The target is a response regulator receiver protein from Hyellaceae, possibly just one domain of it.

Target sequence: MTSRSLLLIDDNDDYTTLVKLVLEQDNNWRIITASTVKEGIAKAQLEKLDLILLDIVMPNLDGIAVYKMLKSKQATCSIPIIFLTAMIGMEKMVQSQVDADVEVMTKPMSIIILKNQITDRYNRYLSLS

Starting nanobody, numbered sequentially along the chain: QVQLQESGGGLVQAGGSLRLSCAASGSTSSILGMGWYRQAPGKEREFVAGIYIRSIKLYADSVKGRFTISRDNAKNTVYLQMNSLKPEDTAVYYCAVEDLRLLGRDYGDPDEYLYWGQGTQVTVSS

The two are predicted to dock like this:
Amino acid sequence: MTSRSLLLIDDNDDYTTLVKLVLEQDNNWRIITASTVKEGIAKAQLEKLDLILLDIVMPNLDGIAVYKMLKSKQATCSIPIIFLTAMIGMEKMVQSQVDADVEVMTKPMSIIILKNQITDRYNRYLSLS
Amino acid sequence: QVQLQESGGGLVQAGGSLRLSCAASGSTSSILGMGWYRQAPGKEREFVAGIYIRSIKLYADSVKGRFTISRDNAKNTVYLQMNSLKPEDTAVYYCAVEDLRLLGRDYGDPDEYLYWGQGTQVTVSS
Repeated sequence: MTSRSLLLIDDNDDYTTLVKLVLEQDNNWRIITASTVKEGIAKAQLEKLDLILLDIVMPNLDGIAVYKMLKSKQATCSIPIIFLTAMIGMEKMVQSQVDADVEVMTKPMSIIILKNQITDRYNRYLSLS
Repeated sequence: QVQLQESGGGLVQAGGSLRLSCAASGSTSSILGMGWYRQAPGKEREFVAGIYIRSIKLYADSVKGRFTISRDNAKNTVYLQMNSLKPEDTAVYYCAVEDLRLLGRDYGDPDEYLYWGQGTQVTVSS
């Protein structure tokens, strides 16, 4: 069975642990986590990734800056990136600073919803590329 | 099927405390997490706190440090201890269960992916 690799860049260790446990249940995803910008960028360059989930706001972290760095590098620019935020209403602000077409998700009320949203958005990406 | 029984709501002065309880019965062996959501008048239902497998606890930023979630596995009961209550905490509080049997279903309305209690009113007077 071939699983797809997802990098989650988010400094909330409890959240990332829970996401990993739930999403890896059916072996469709392998979840790699990074709790800092430096770790996230390094792992994005080293791993063969299908998707990056990127928290917009972390302590001492500008998720928009991380996005721009990843898109500027040949090794990582083709990896689809979805912003993930706990803050409601961030989509237009992020799109205005990055790209009108960038995907932004509000962290959903349930991890099951998150898994389904990730899968749906990734499948949509595949159909457009 | 999971059935949920909530209790512990009521009227309290600002700065006060309440403890909510939610007991789950029925088919509970596949429960991934139990938690609390709230809905204030005219607002969307929002996550408050949850306790999940391996005792992982999540809190909304607005309640961190004031609310504590806990679980009694023998009773399949989750508790929300709410301290330092503020008028903005006034809402109907809903117990919710996320069940592994729902994993992989089509998403849409959260009510389709969670088992919900009937809600208990919490009112914090200034």

All structures and outcomes here are computed, so however plausible an effect looks, it has not been measured.

## Trial 1: CDR3 positions 100, 103, 107 and 108

Mutating the binder's leucine 100 to tryptophan, leucine 103 to phenylalanine, tyrosine 107 to serine and glycine 108 to isoleucine increases predicted affinity. Leu100 only grazes the target's Gln25, whereas Trp100 lies against both Val22 and Gln25. Phe103 keeps the leucine's contacts with target Val22 and Ile112 and also reaches Gln25, Asp26 and Lys115.

Ser107 gives up the tyrosine's packing and its hydrogen bond to target Asp120, but its backbone bonds to Asn116. Ile108 meets Asn116 and Gln117, where glycine had no steady contact. Covering more surface probably helps, though no single mutation can be credited. This variant becomes the current lead.

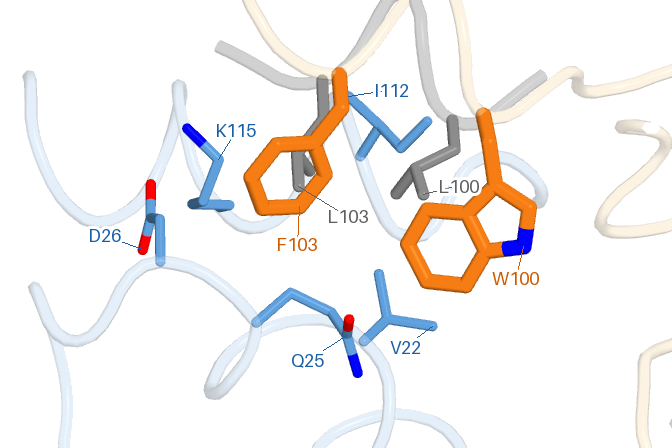
Leucine 103 to phenylalanine and leucine 100 to tryptophan near target Val22, Gln25, Asp26, Ile112 and Lys115, with old side chains gray, new ones orange and target residues blue. These views use one predicted model apiece and draw its polar contacts as dashes; some don't hold up in repeat predictions, and the text doesn't count them.

## Trial 2: positions 53, 98, 102 and 106

With isoleucine 53 to methionine, glutamate 98 to proline, leucine 102 to valine and aspartate 106 to serine, predicted affinity is far lower. The variant cannot be placed reliably on the target. In the current lead, Ile53 touches target Leu21, while Leu102 and Asp106 are peripheral. Glu98 hydrogen-bonds to the target's Ser110 and to the backbone of Ile111 and Ile112. Proline cannot replace that network and is the likeliest cause, although it is not tested alone. The mutations are dropped.

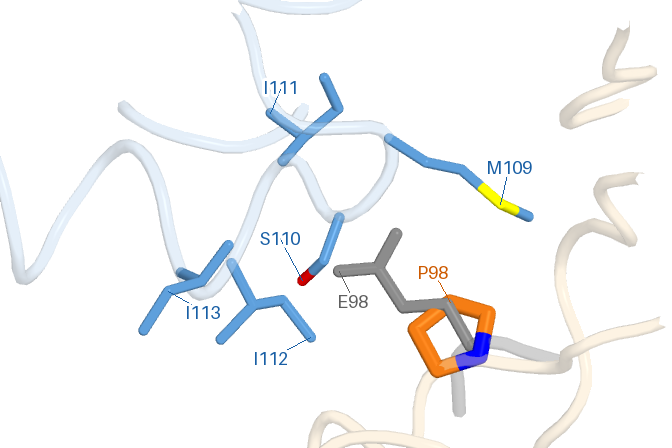
Glutamate 98 to proline, with the variant laid onto the earlier pose, beside target Met109 through Ile113.

## Trial 3: CDR3 positions 105 and 113

Arginine 105 to serine together with tyrosine 113 to leucine comes out ahead in the prediction. Binder residue 105 bonds to target Asn116 through its backbone, so serine does the same job. Leu113 loses the tyrosine's hydrogen bond to Asn116 but stays against target Ile112 and Ile113, an oily surface that plausibly suits it.

Elsewhere, the binder's Phe103 gains a backbone bond to Lys115, Pro110 meets Ile113 and Ile53 meets Leu18, while Arg54 leaves Leu21 and Ile56 leaves Thr17. Both mutations enter the current lead.

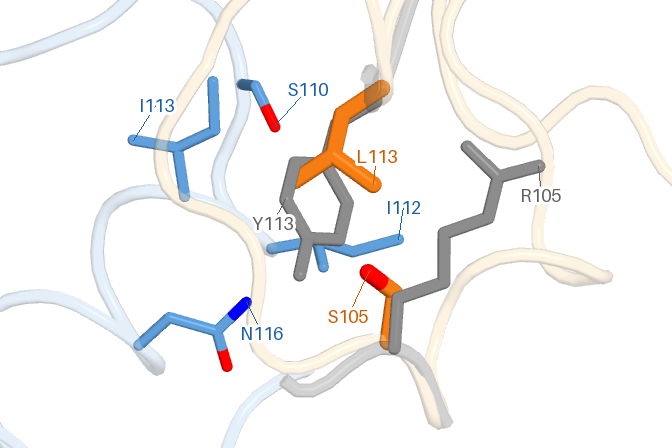
Tyrosine 113 to leucine and arginine 105 to serine, with target Ser110, Ile112, Ile113 and Asn116.

## Trial 4: CDR2 position 52

Computed binding goes down sharply when tyrosine 52 is mutated to leucine, and no dependable pose emerges. The tyrosine rests against target Leu18 and hydrogen-bonds to the backbone of Met109. Leucine is hydrophobic too, but has neither the ring nor the hydroxyl, so it probably cannot bridge these two parts of the target. Tyr52 stays.

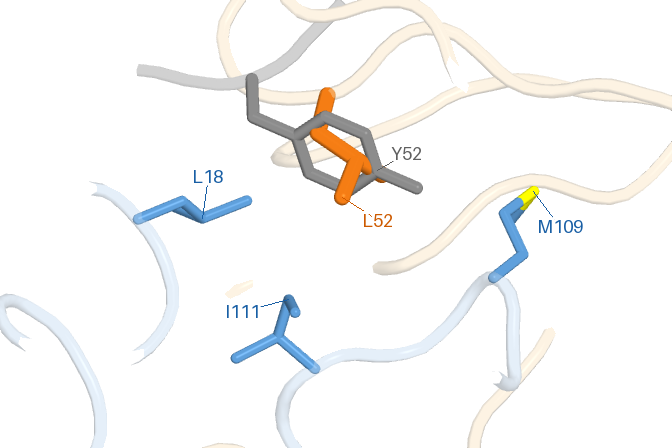
Tyrosine 52 to leucine, with target Leu18, Met109 and Ile111.

## Trial 5: CDR1 position 32

Leucine 32 to histidine is predicted to be deleterious. The leucine sits against the target's Val22 and Ile112, whereas histidine makes no lasting contact. A polar ring seems a poor match for these aliphatic side chains, and a new contact between binder Leu58 and target Leu18 does not compensate. The current lead is unchanged.

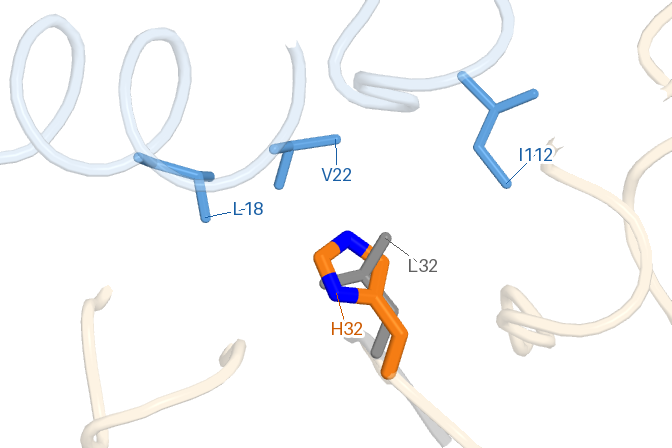
Leucine 32 to histidine, with target Leu18, Val22 and Ile112.

## Trial 6: CDR2 position 55

For serine 55 to glycine, predicted affinity is higher. Neither residue touches the target consistently. Nearby, binder Ile56 regains target Thr17 and Ile53 loses Leu18. Glycine may let the loop turn more comfortably, but the contacts do not clearly explain the gain. Gly55 is carried forward in the current lead.

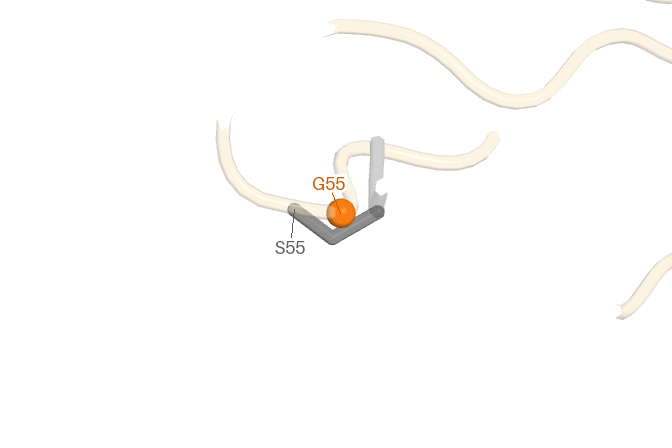
Serine 55 to glycine, with no target residue close enough to be drawn.

## Trial 7: CDR3 position 100

Changing tryptophan 100 to valine greatly decreases predicted affinity. The broad indole covers target Val22 and Gln25, and valine holds on to neither. Hydrophobicity alone appears insufficient here, since the side chain also needs reach. Trp100 is kept.

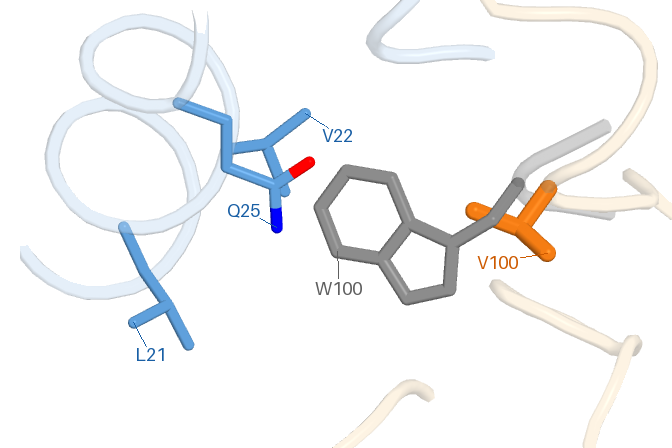
Tryptophan 100 to valine, with target Leu21, Val22 and Gln25.

## Trial 8: CDR3 position 98

Glutamate 98 to tryptophan comes out far behind in the prediction, with no trustworthy placement on the target. Glutamate's carboxylate can accept hydrogen bonds from target Ser110 and the backbone amides of Ile111 and Ile112 at the start of a helix. A bulky indole cannot. This single mutation supports the suspicion raised by the proline variant, and Glu98 remains.

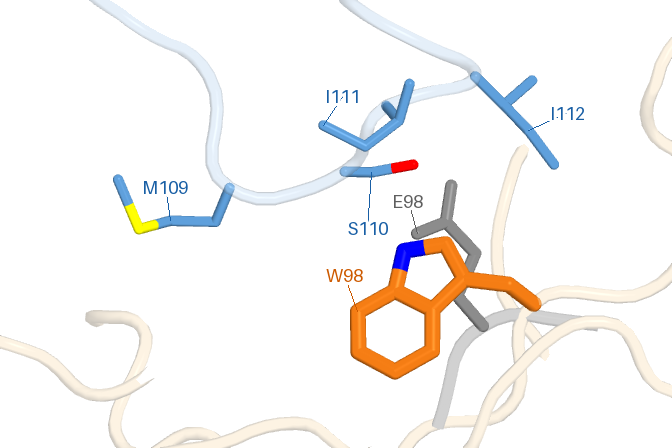
Glutamate 98 to tryptophan, with target Met109, Ser110, Ile111 and Ile112.

## Trial 9: CDR3 positions 103, 107, 109 and 113

Combining phenylalanine 103 to tryptophan, serine 107 to leucine, aspartate 109 to glutamine and leucine 113 to tryptophan makes predicted affinity much lower. Trp103 reaches target Leu23 and hydrogen-bonds to Asp26, but loses Gln25 and the backbone bond to Lys115. Leu107 lacks the serine's backbone bond to Asn116, Gln109 loses a faint touch on Ile113, and Trp113 no longer meets Ile112.

The binder's Ile108 also comes away from target Ile113 and Gln117. The added bulk may unseat the loop, though the blame cannot be divided. None of these mutations is kept.

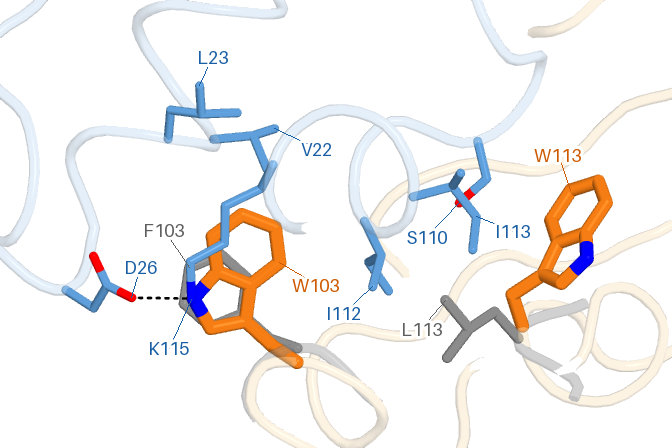
Phenylalanine 103 to tryptophan and leucine 113 to tryptophan, with target residues including Val22, Leu23, Asp26, Ile112, Ile113 and Lys115.

## Trial 10: positions 56 and 102

Predicted affinity decreases steeply with isoleucine 56 to histidine and leucine 102 to methionine. His56 retains the target's Asp14 and Leu18 but loses Thr17. Residue 102 only brushes target Ile112 before and after, which makes position 56 the likelier cause. Binder Tyr52 picks up a hydrogen bond to the Met109 backbone, but that does not offset the loss. The current lead stands.

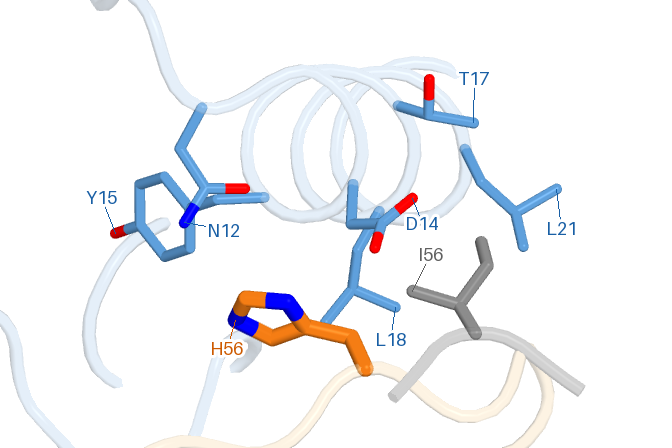
Isoleucine 56 to histidine, with target residues including Asp14, Thr17 and Leu18.

## Trial 11: positions 56, 58, 106 and 110

The set of isoleucine 56 to glutamate, leucine 58 to phenylalanine, aspartate 106 to glutamate and proline 110 to leucine is predicted to be strongly deleterious. Glu56 loses target Thr17 and only skims Leu18 and Asp14, whose like charge may repel it. Phe58 keeps Tyr15 but trades Asp14 for Leu18. Residue 106 stays marginal, and Leu110 keeps Ile113 while losing Met109.

The whole pose moves. Binder Tyr52 gains a bond to the Met109 backbone, but Tyr37 loses its packing against Met109, Phe103 leaves Ile112 and Ile108 leaves Gln117. No one mutation can be singled out, and the set is discarded.

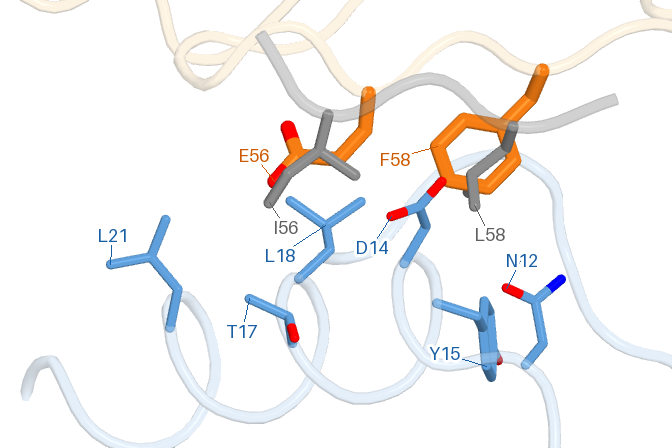
Leucine 58 to phenylalanine and isoleucine 56 to glutamate, with target residues including Asp14, Tyr15, Thr17 and Leu18.

## Trial 12: CDR3 positions 108 and 113

With isoleucine 108 to threonine and leucine 113 to tyrosine, computed binding goes down. Ile108 spans target Ile113, Asn116 and Gln117, while the smaller, more polar threonine keeps only Gln117. The restored tyrosine meets Ile112 and Ile113 as leucine does, but binder Phe103 loses its backbone bond to Lys115, which first appeared in the trial that introduced Leu113. Either mutation could contribute, and neither is adopted.

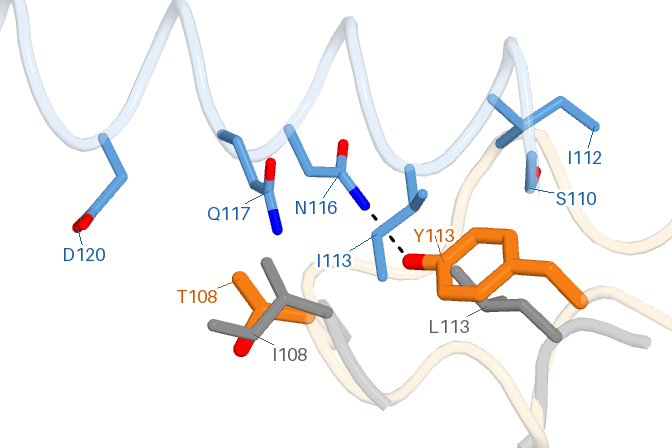
Isoleucine 108 to threonine and leucine 113 to tyrosine, with target residues including Ile112, Ile113, Asn116 and Gln117.

## Trial 13: CDR2 position 56

Isoleucine 56 to valine lowers predicted affinity by a large margin. Valine, one carbon smaller, still meets target Asp14 and Leu18 but misses Thr17, as histidine and glutamate do. That suggests a close fit for isoleucine. However, trial 3 comes out ahead despite losing the same contact, so Thr17 alone does not explain the size of the drop. Ile56 is retained.

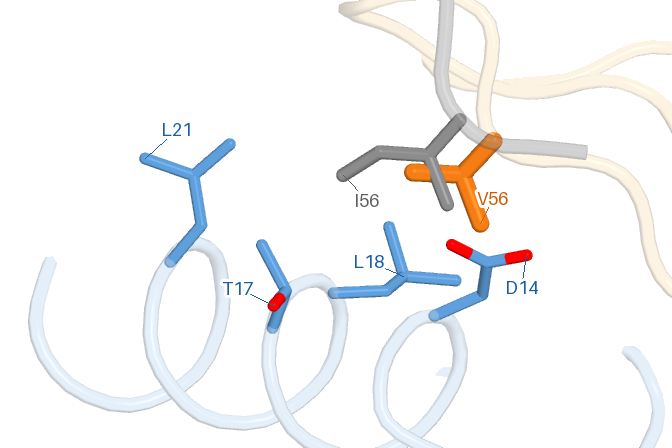
Isoleucine 56 to valine, with target Asp14, Thr17, Leu18 and Leu21.

## Trial 14: positions 32 and 100

Pairing leucine 32 to tryptophan with tryptophan 100 to valine leaves the design far behind in the prediction. Trp32 keeps target Val22 but exchanges Ile112 for Leu18, and Val100 again has no stable contact. Binder Glu98 loses its hydrogen bonds to Ser110, Ile111 and Ile112, perhaps displaced by the new ring. Val100 already causes a large predicted loss alone, so Trp32 fails to rescue it, but its own cost is unknown. The current lead holds.

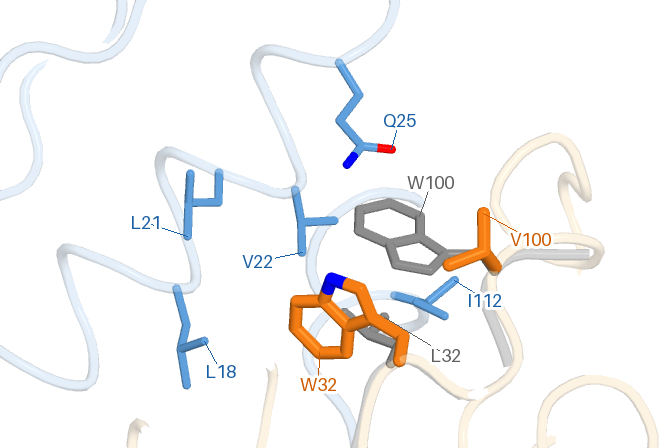
Leucine 32 to tryptophan and tryptophan 100 to valine, with target Leu18, Leu21, Val22, Gln25 and Ile112.

## Trial 15: CDR3 position 110

Proline 110 to alanine is predicted to be neutral. Proline nestles against target Met109 and Ile113, and alanine only just reaches them, so this packing seems to contribute little. Pro110 stays.

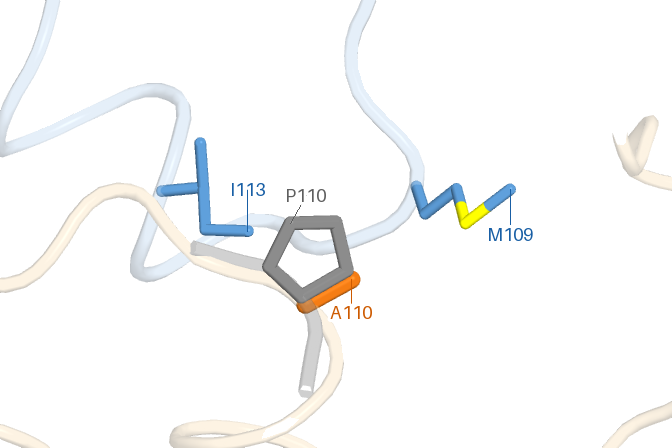
Proline 110 to alanine, with target Met109 and Ile113.

## The final design

The best design overall is the lead from trial 6, carrying Gly55, Trp100, Phe103, Ser105, Ser107, Ile108 and Leu113. Its predicted affinity is far higher than that of the start, and its interface is modelled with confidence.

Final sequence: QVQLQESGGGLVQAGGSLRLSCAASGSTSSILGMGWYRQAPGKEREFVAGIYIRGIKLYADSVKGRFTISRDNAKNTVYLQMNSLKPEDTAVYYCAVEDWRLFGSDSIDPDELLYWGQGTQVTVSS

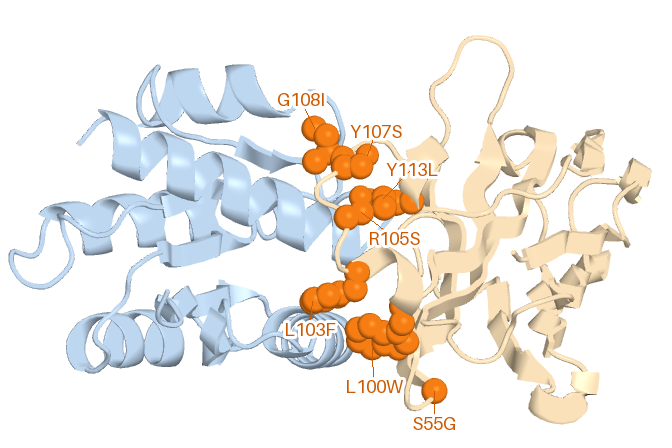
The final complex, with the target pale blue, the binder pale orange and side chains that differ from the start as orange spheres.

## What this target wants

The predictions favor hydrophobic cover of the target's Leu18, Val22, Ile112 and Ile113, anchored by precise hydrogen bonds. Single mutations give the clearest evidence. The binder does best with glutamate at 98 for the Ser110 to Ile112 stretch, tyrosine at 52 against Leu18, isoleucine at 56 across Asp14, Thr17 and Leu18, leucine at 32 between Val22 and Ile112, and a large aromatic at 100 over Val22 and Gln25. Glycine at 55 appears to help indirectly.

Grouped mutations also favor Phe103, Ile108 and Leu113, with serines at 105 and 107 whose backbones bond to target Asn116. The binder's framework residues Tyr37, Arg45 and Trp116 surround target Met109, though their importance is untested, and position 110 tolerates alanine.

The predictions argue against replacing Glu98 or Tyr52, shrinking residues 56 or 100, putting polar side chains at 32 or 56, and adding several bulky residues to CDR3 once it already fits.